Substitutions in a nanobody against a Methanobrevibacter plasmid stabilization system protein

Target, the plasmid stabilization system protein: MSLKKDTYNITLTPSADKYLKHLSKRNKDDVKRIIDTIKEIPDNQYNYKSLEGKFKGAKRARTGDYRIIFTINKKNKPFEIRIHEIGLRKNIYK

Starting nanobody, numbered sequentially along the chain: QVQLQESGGGLVQPGGSLRLSCAASGFTFSTYGPGWFRQAPGKEREFVAASFASYGYWNYADSVKGRFTISTDNAKNTVYLQMNSLNSGDTAVYYCAAISRNEFFMGLPNHYDYWGQGTQVTVSS

Backbone model:
């Protein structure tokens, strides 16, 4: 039996959207890596640790120095992944 | 009033190429994320390609990656789908679609707000 990839709805907060738009003016390669990482979240969903503190209830993905803070909601189908923040490791938790 | 109008469908031989166009009125593609979907007889409508040009990113279904290219011409308010190396599995009605808000989307049709009427692409020898 082959497993079929589920379809997810991925949405960005205004903050995450703004970050990607600004970054794309300076470094399209980094934007591509961030978006590719976001696209792989459904396939890796059980490999992300839950965060504490400011982002309690969210999970973190990473690519290079970037961090992507997101939540997964499975209450309804399609399942929802919401991208809350994108930023550099040194800045995103402040 | 929002309208999407596809054109460029037709009959093509395997290995051939075809370019689909979708002109928009009542909104601009620079504000809304355009995409292409297709539906073969007896099958579900499936994602083909989407443009996230404001991020410098383009998304394609695995079955068309490397063969199809989505592009936009903001001056003409038009989105295109260049289809190369066509095979019989590409036979379908192709639909242009647009999202009315900034959403990153992985191929689920019910998140697209606006749809064209479709244009038939048939690949046969």
């Amino acid at each position: 039996m082959s497993l079929k990839k589920d379809t997810y709805n991925i949405t960005l907060t205004p903050s995450a959207d703004k970050y990607l738009k600004h970054l794309s003016k300076r470094n399209k390669d980094d934007v591509k890596r961030i978006i590719d990482t976001i696209k792989e979240i459904p396939d890796n969903q059980y490999n992300y640790k839950s965060l504490e503190g400011k982002f309690k209830g969210a999970k973190r993905a990473r690519t290079g120095d970037y961090r992507i803070i997101f939540t997964i909601n499975k209450k309804n189908k399609p399942f929802e992944i919401r991208i809350h923040e994108i930023g550099l490791r040194k800045n995103i938790y402040k | 009033q929002v309208q999407l109008q596809e054109s460029g469908g037709g009959l093509v031989q395997p290995g051939g190429s075809l370019r689909l166009s979708c002109a928009a009125s009542g909104f601009t593609f620079s504000t809304y994320g355009p995409g292409w979907f297709r539906q073969a007889p007896g099958k579900e409508r499936e994602f083909v390609a989407a443009s996230f040009a404001s991020y410098g990113y383009w998304n394609y279904a695995d079955s068309v990656k490397g063969r199809f290219t989505i592009s936009t011409d903001n001056a003409k308010n038009t989105v295109y789908l260049q289809m190369n190396s066509l095979n019989s599995g590409d036979t379908a009605v192709y639909y242009c679609a647009a999202i009315s808000r900034n959403e990153f989307f992985m191929g689920l049709p019910n998140h697209y707000d606006y749809w064209g009427q479709g244009t038939q692409v048939t690949v046969s020898s």

All structures and outcomes here were computed, and none was measured in a laboratory.

Design 1. With p.Leu108Pro in CDR3, predicted binding was much stronger than for the starting nanobody. Leucine had only grazed target Thr7, whereas proline rested against target Pro78. The pose shifted, and a backbone hydrogen bond with target Ile10 was now made by binder Met106 instead of Phe104. Proline restricts the backbone and may have favored this loop arrangement. The design became the incumbent.

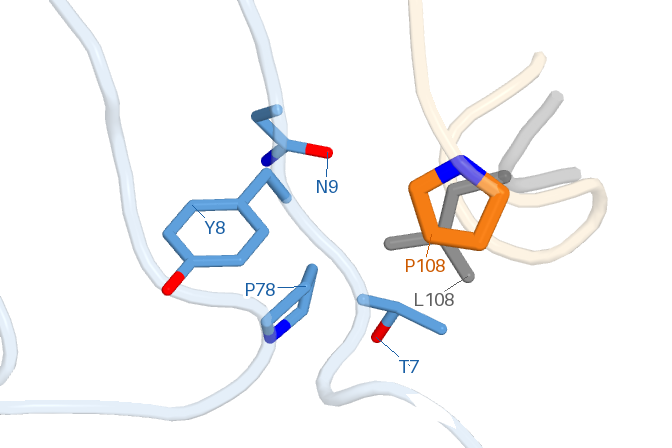
Close-up of p.Leu108Pro with target Thr7, Tyr8, Asn9 and Pro78, showing the old side chain in gray, the new in orange and target residues in blue. The close-ups each come from a single predicted structure, whose polar contacts are dashed; a bond that most other predictions lack is treated as absent in the text.

Design 2. Together, p.Phe104Gln and p.Met106Asn in CDR3 were predicted to impair binding severely. Phe104 had lain against target Leu12, and Met106 against target Lys39 while bonding to the Ile10 backbone. The variant could not be placed reliably. Losing nonpolar surface was a plausible cause, but neither substitution could be blamed individually.

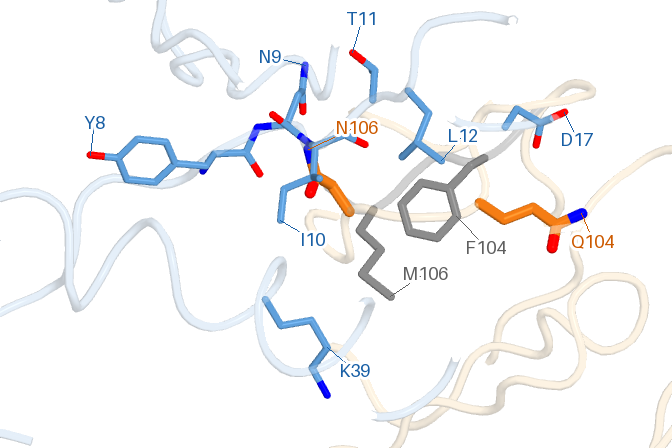
The substitutions p.Phe104Gln and p.Met106Asn, laid onto the earlier pose, with target Ile10, Leu12 and Lys39.

Design 3. A variant carrying p.Phe104Val and p.Gly107Asp was far inferior by the score. The smaller valine only brushed target Leu12 and nearby residues, where phenylalanine had made firm contact. Aspartate lost glycine's faint contact with target Tyr8 and Asn9. Poorer packing, or a charged side chain where the loop needed glycine's flexibility, could have been responsible.

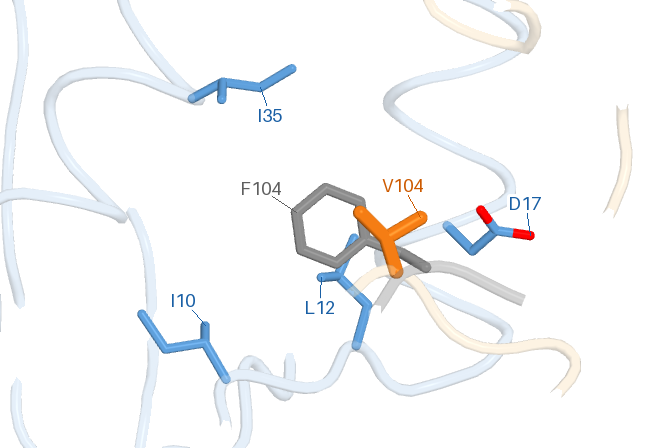
Close-up of p.Phe104Val with target Ile10, Leu12, Asp17 and Ile35.

Design 4. Combining p.Tyr57Arg in CDR2 with p.Phe104Asp gave what was expected to be a much weaker binder. Tyr57 had lain along a target helix, contacting Lys32 and Ile35 and hydrogen-bonding to Asp36 and Lys39. No dependable pose emerged. Both substitutions put charges where aromatic rings had covered nonpolar surface, which probably made burial costly.

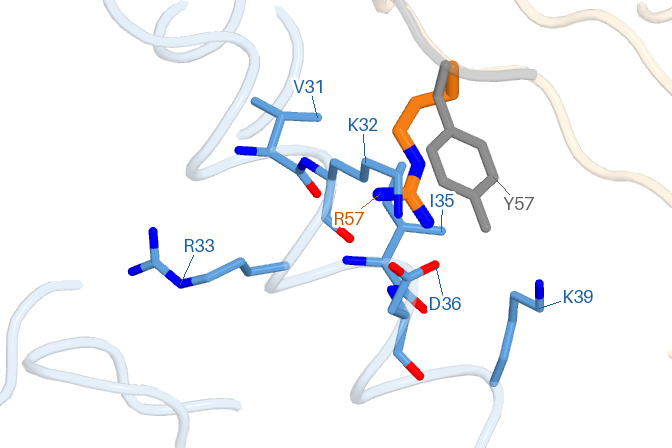
The substitution p.Tyr57Arg, laid onto the earlier pose, with target Lys32, Ile35, Asp36 and Lys39.

Design 5. The CDR2 pair p.Gly56Arg and p.Tyr57Glu was predicted to be very harmful, and the binder's position became uncertain. Gly56 had skimmed target Lys28, so arginine there risked repulsion. Glutamate might have paired with a target lysine, but it lacked the ring with which Tyr57 had covered target Ile35. These explanations could not be separated.

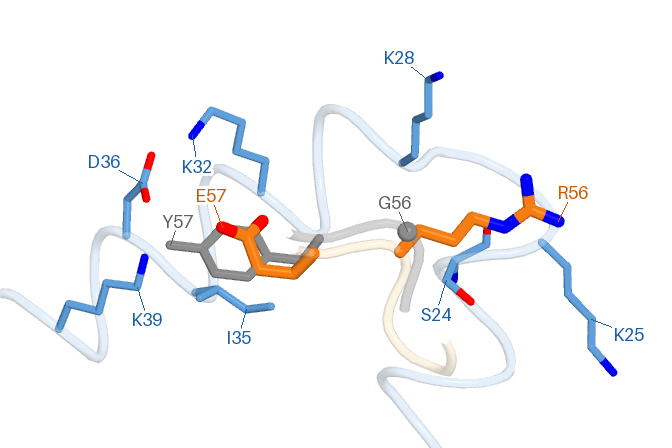
Close-up of p.Gly56Arg and p.Tyr57Glu with target Lys28, Lys32, Ile35, Asp36 and Lys39.

Design 6. Introducing p.Asn102Arg and p.His111Thr in CDR3 was predicted to improve binding. Position 102 made no lasting target contact before or after. Threonine stayed against target Asn9 but lost histidine's hydrogen bond to it and the contact with target Pro78. Elsewhere, binder Glu103 gained a backbone hydrogen bond with target Leu12, and binder Tyr55 gained contact with that leucine as Phe104 left it. The benefit may therefore have been indirect. Both substitutions entered the incumbent.

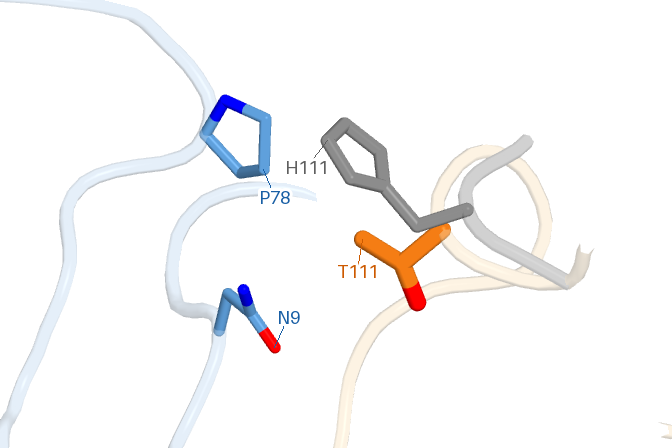
Close-up of p.His111Thr with target Asn9 and Pro78.

Design 7. Predicted binding was far weaker with p.Tyr57Leu and p.Gly107Glu, and no convincing complex was modelled. Leucine could not supply the tyrosine's hydrogen bonds to target Asp36 and Lys39. Glutamate added bulk and charge where glycine had passed close to target Tyr8 and Asn9. Either could have contributed.

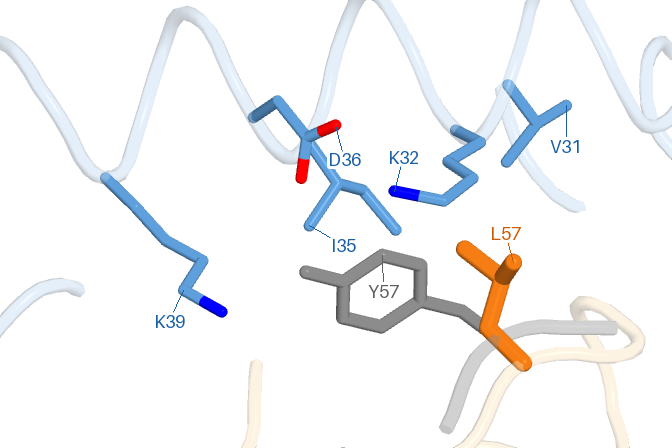
Close-up of p.Tyr57Leu with target Lys32, Ile35, Asp36 and Lys39.

Design 8. On its own, p.Phe105Asn in CDR3 was predicted to impair binding greatly. Phenylalanine had nestled against target Ile10, Leu12 and Ile35 while bonding to the Ile10 backbone. Asparagine instead hydrogen-bonded to target Asn9, the pose shifted, and binder Glu103 lost its backbone bond with target Leu12. Binder Phe104 moved onto Leu12 and Ile35 without rescuing the design, suggesting that this hydrophobic patch needed a large nonpolar group at position 105.

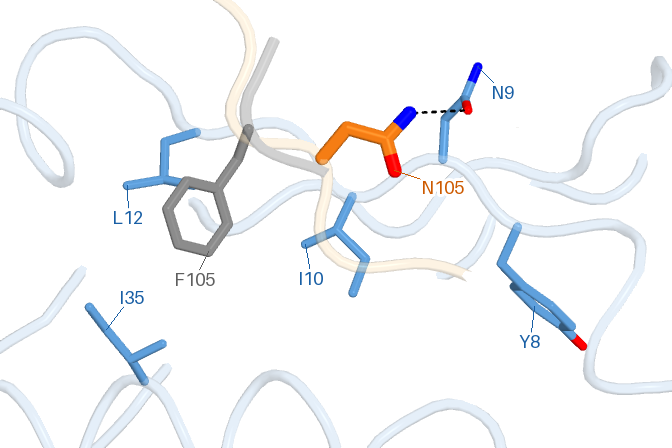
Close-up of p.Phe105Asn with target Asn9, Ile10, Leu12 and Ile35.

Design 9. The design with p.Gly56Ser and p.Glu103Tyr was superior by the score. Serine made fuller contact with target Lys28 than glycine had. Tyrosine gave up glutamate's salt bridge to target Arg82, kept the backbone bond with target Leu12, and laid its ring against target Pro14 and Asp17. Aromatic rings often stack well on proline, although this pair did not isolate that effect. Both substitutions were carried into the incumbent.

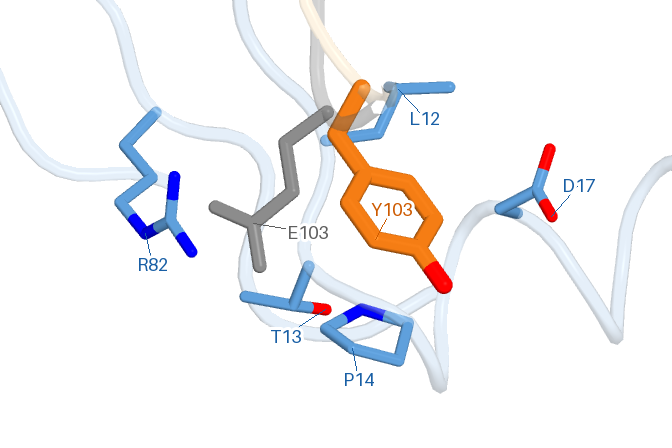
Close-up of p.Glu103Tyr with target Leu12, Pro14, Asp17 and Arg82.

Design 10. Pairing p.Phe104Val with p.Phe105Asn made predicted binding much weaker. In a shifted pose, valine met target Ile10, Leu12 and Ile38, whereas Phe104 had contacted target Thr11. Asn105 still touched target Ile10 and bonded to the Tyr8 backbone, but lost Leu12 and Ile35. Binder Tyr32 in CDR1 also lost its contacts with target Leu12 and Asp17. Valine apparently could not stand in for the missing ring at 105.

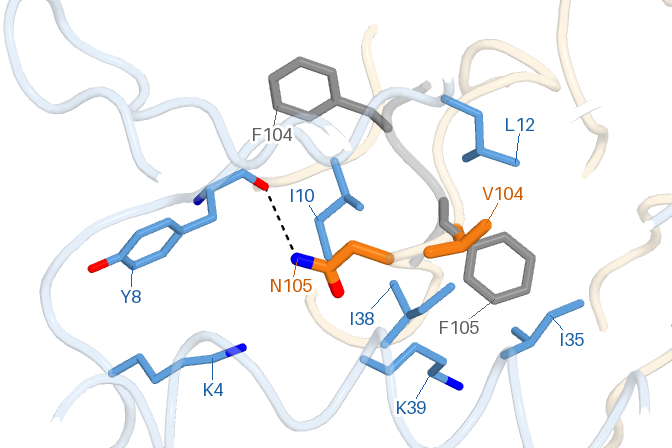
The substitutions p.Phe104Val and p.Phe105Asn, with the old binder laid onto the new pose, near target Tyr8, Ile10, Leu12 and Ile38.

Design 11. The combination of p.Tyr103Asn and p.Phe105Asn proved far inferior by the score. The pose changed, and Asn103 hydrogen-bonded to target Asn9 in place of the tyrosine's contacts with Leu12, Pro14 and Asp17. Asn105 kept only a contact with target Ile10. As in design 8, binder Phe104 moved onto the hydrophobic patch, again seemingly without compensating.

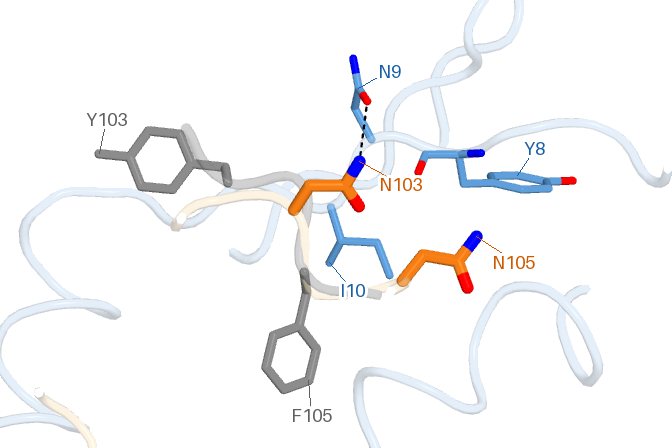
The substitutions p.Tyr103Asn and p.Phe105Asn, with the old binder laid onto the new pose, near target Tyr8, Asn9 and Ile10.

Design 12. By itself, p.Tyr57Leu was predicted to be strongly harmful. Leucine retained contact with target Ile35 but lost Lys32 and the hydrogen bonds to Asp36 and Lys39. Nearby, binder Ser54 lost its backbone hydrogen bond to target Ser24, and binder Tyr55 came off Ile35. Hydrophobicity alone thus seemed insufficient, with tyrosine's reach and hydroxyl probably both useful.

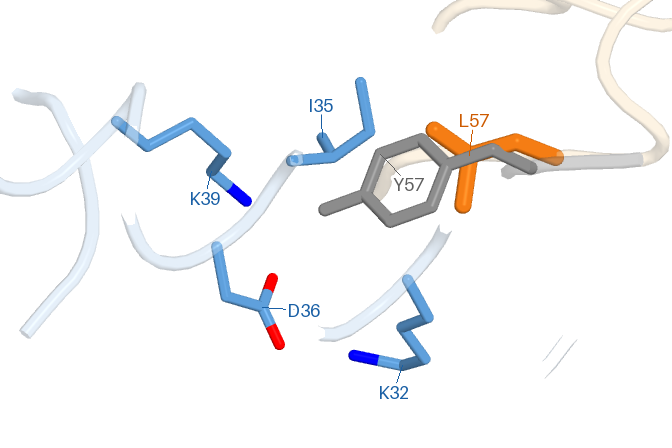
Close-up of p.Tyr57Leu with target Lys32, Ile35, Asp36 and Lys39.

Design 13. Applied to the current incumbent, p.Tyr57Leu and p.Gly107Glu again yielded what was expected to be a far weaker binder. The model found no trustworthy placement. Removing Tyr57 from the target helix had been enough for a large loss in design 12, so this result said little about glutamate near target Tyr8 and Asn9.

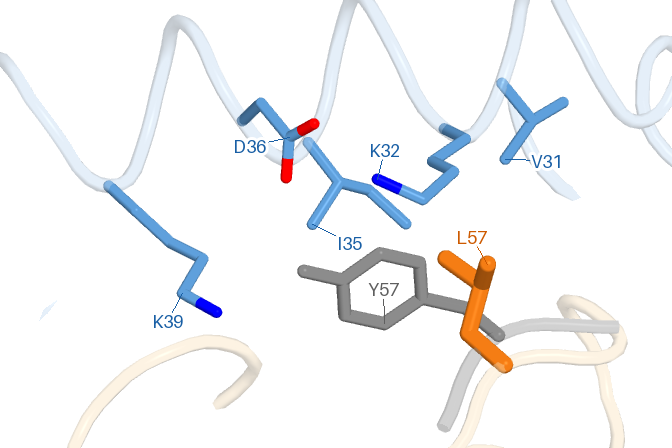
Close-up of p.Tyr57Leu with target Val31, Lys32, Ile35, Asp36 and Lys39.

Design 14. Predicted binding became much weaker with p.Tyr55His in CDR2. Tyrosine had fitted among target Leu12, Leu20, Lys21 and Ile35 and hydrogen-bonded to Asp17. Histidine held no persistent contact, the pose moved, and binder Tyr32 lost its hold on target Leu12 and Asp17. The smaller, more polar ring presumably could not both fill this site and reach the aspartate.

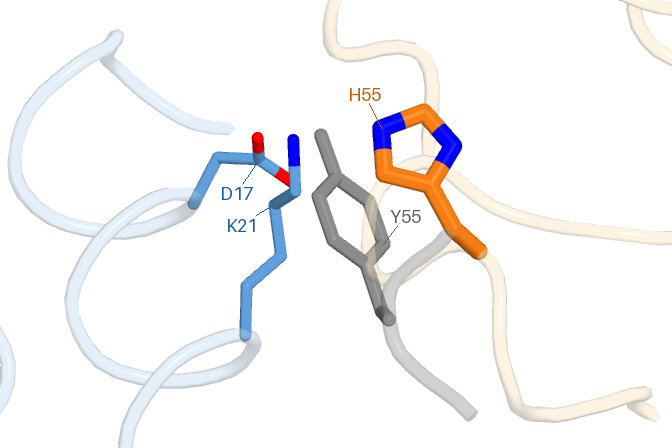
The substitution p.Tyr55His, with the old binder laid onto the new pose, near target Asp17 and Lys21.

Design 15. When p.Tyr57Leu accompanied p.Phe105Asn, binding was predicted to be severely impaired, and the arrangement of the complex was left unresolved. The original rings had both contacted target Ile35, one from CDR2 and the other from CDR3. Each substitution had been predicted to be very harmful alone, so the result probably reflected the loss of both anchors.

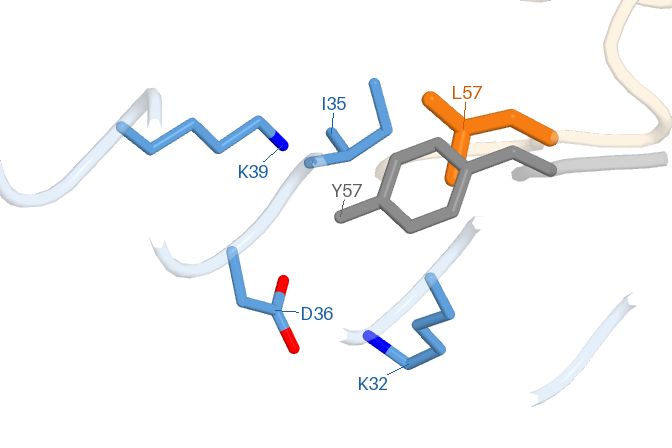
Close-up of p.Tyr57Leu with target Lys32, Ile35, Asp36 and Lys39.

Design 16. The substitutions p.Ser54Leu and p.Met106Ser left the design far inferior by the score. Leu54 preserved serine's contact with target Lys21 and its backbone bond to target Ser24. Ser106 lost methionine's contacts with target Ile10 and Lys39, including the backbone bond to Ile10, and binder Tyr103 lost its backbone bond with target Leu12. This pointed toward position 106, although it was not varied alone.

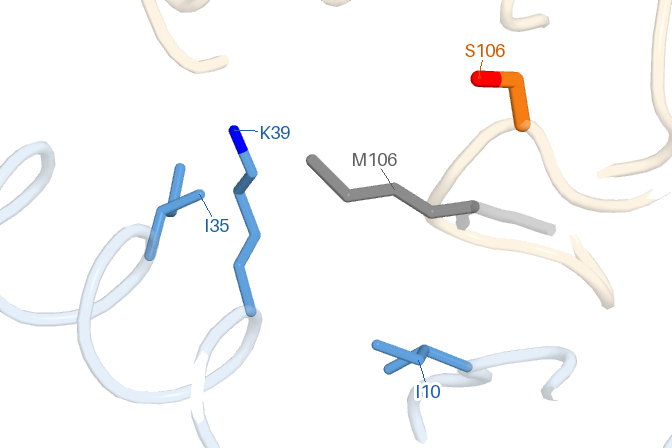
Close-up of p.Met106Ser with target Ile10, Ile35 and Lys39.

Design 17. The substitution p.Ser56Ala was predicted to be harmless, leaving the design about level with the incumbent. Alanine rested against target Lys28 as serine had, so the hydroxyl appeared dispensable. Binder Pro108 lost contact with target Pro78 at no evident cost. The incumbent kept its serine.

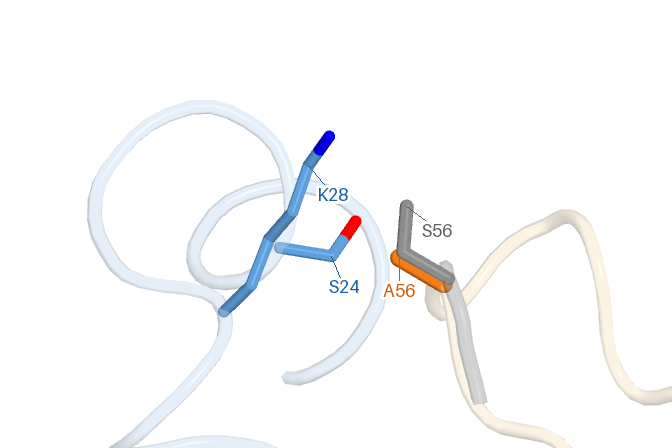
Close-up of p.Ser56Ala with target Ser24 and Lys28.

Design 18. With both p.Tyr57Leu and p.Tyr103Asn, the nanobody was expected to be a much weaker binder. Leu57 touched target Val31 and Lys32 but lost Ile35 and the tyrosine's hydrogen bonds. Asn103 kept the backbone bond with target Leu12 but no longer covered Pro14 and Asp17. Given design 12, the leucine could have accounted for much of the loss.

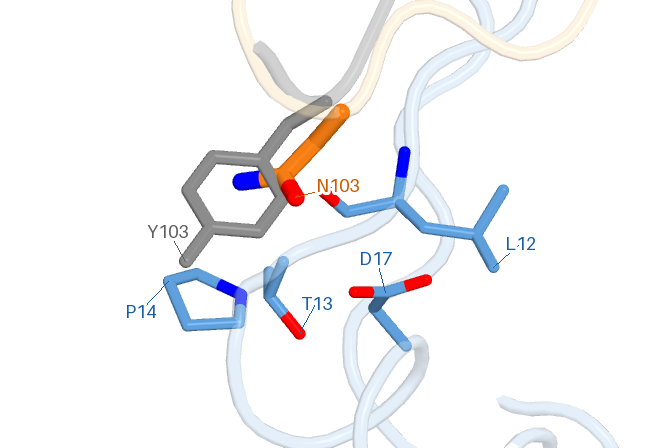
Close-up of p.Tyr103Asn with target Leu12, Thr13, Pro14 and Asp17.

Design 19. Tested singly, p.Tyr103Asn was predicted to impair binding, though less drastically than the single substitutions at 55, 57 and 105. The backbone bond with target Leu12 survived, while the contacts with target Pro14 and Asp17 disappeared. Binder Tyr32 and Tyr55 also came away from Leu12. The ring therefore seemed to add useful packing and perhaps steadied its neighbors.

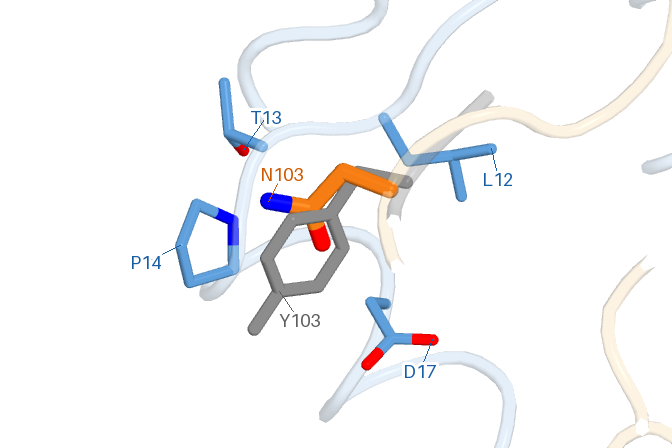
Close-up of p.Tyr103Asn with target Leu12, Thr13, Pro14 and Asp17.

The best overall was design 9, which carried p.Gly56Ser, p.Asn102Arg, p.Glu103Tyr, p.Leu108Pro and p.His111Thr. Its predicted binding was much stronger than that of the starting nanobody, although the modelled interface was only moderately confident.

Final nanobody: QVQLQESGGGLVQPGGSLRLSCAASGFTFSTYGPGWFRQAPGKEREFVAASFASYSYWNYADSVKGRFTISTDNAKNTVYLQMNSLNSGDTAVYYCAAISRRYFFMGPPNTYDYWGQGTQVTVSS

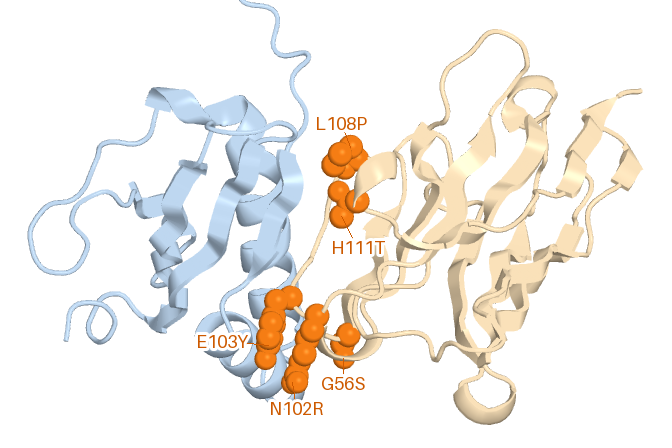
The whole final complex, with the target in pale blue, the binder in pale orange and side chains that differ from the start as orange spheres.

The predictions favored a binder that covered the target's hydrophobic patch of Ile10, Leu12, Leu20 and Ile35 with aromatic side chains. The clearest requirements were binder Phe105 against Ile10, Leu12 and Ile35, and tyrosines at 55 and 57, which combined packing with hydrogen bonds to target Asp17 and to Asp36 and Lys39, respectively. They also favored CDR3 backbone pairing with the target strand at Ile10 and Leu12, a tyrosine at binder 103 over target Pro14, and proline at binder 108. Either serine or alanine suited binder 56.

Support for keeping binder Phe104, Met106 and Gly107, and for adopting Arg102 and Thr111, was less direct because these positions were changed only in pairs. What the predictions disfavored most consistently was replacing the central aromatic rings with smaller, polar or charged side chains, even when the replacement found a new hydrogen bond or kept some nonpolar contact.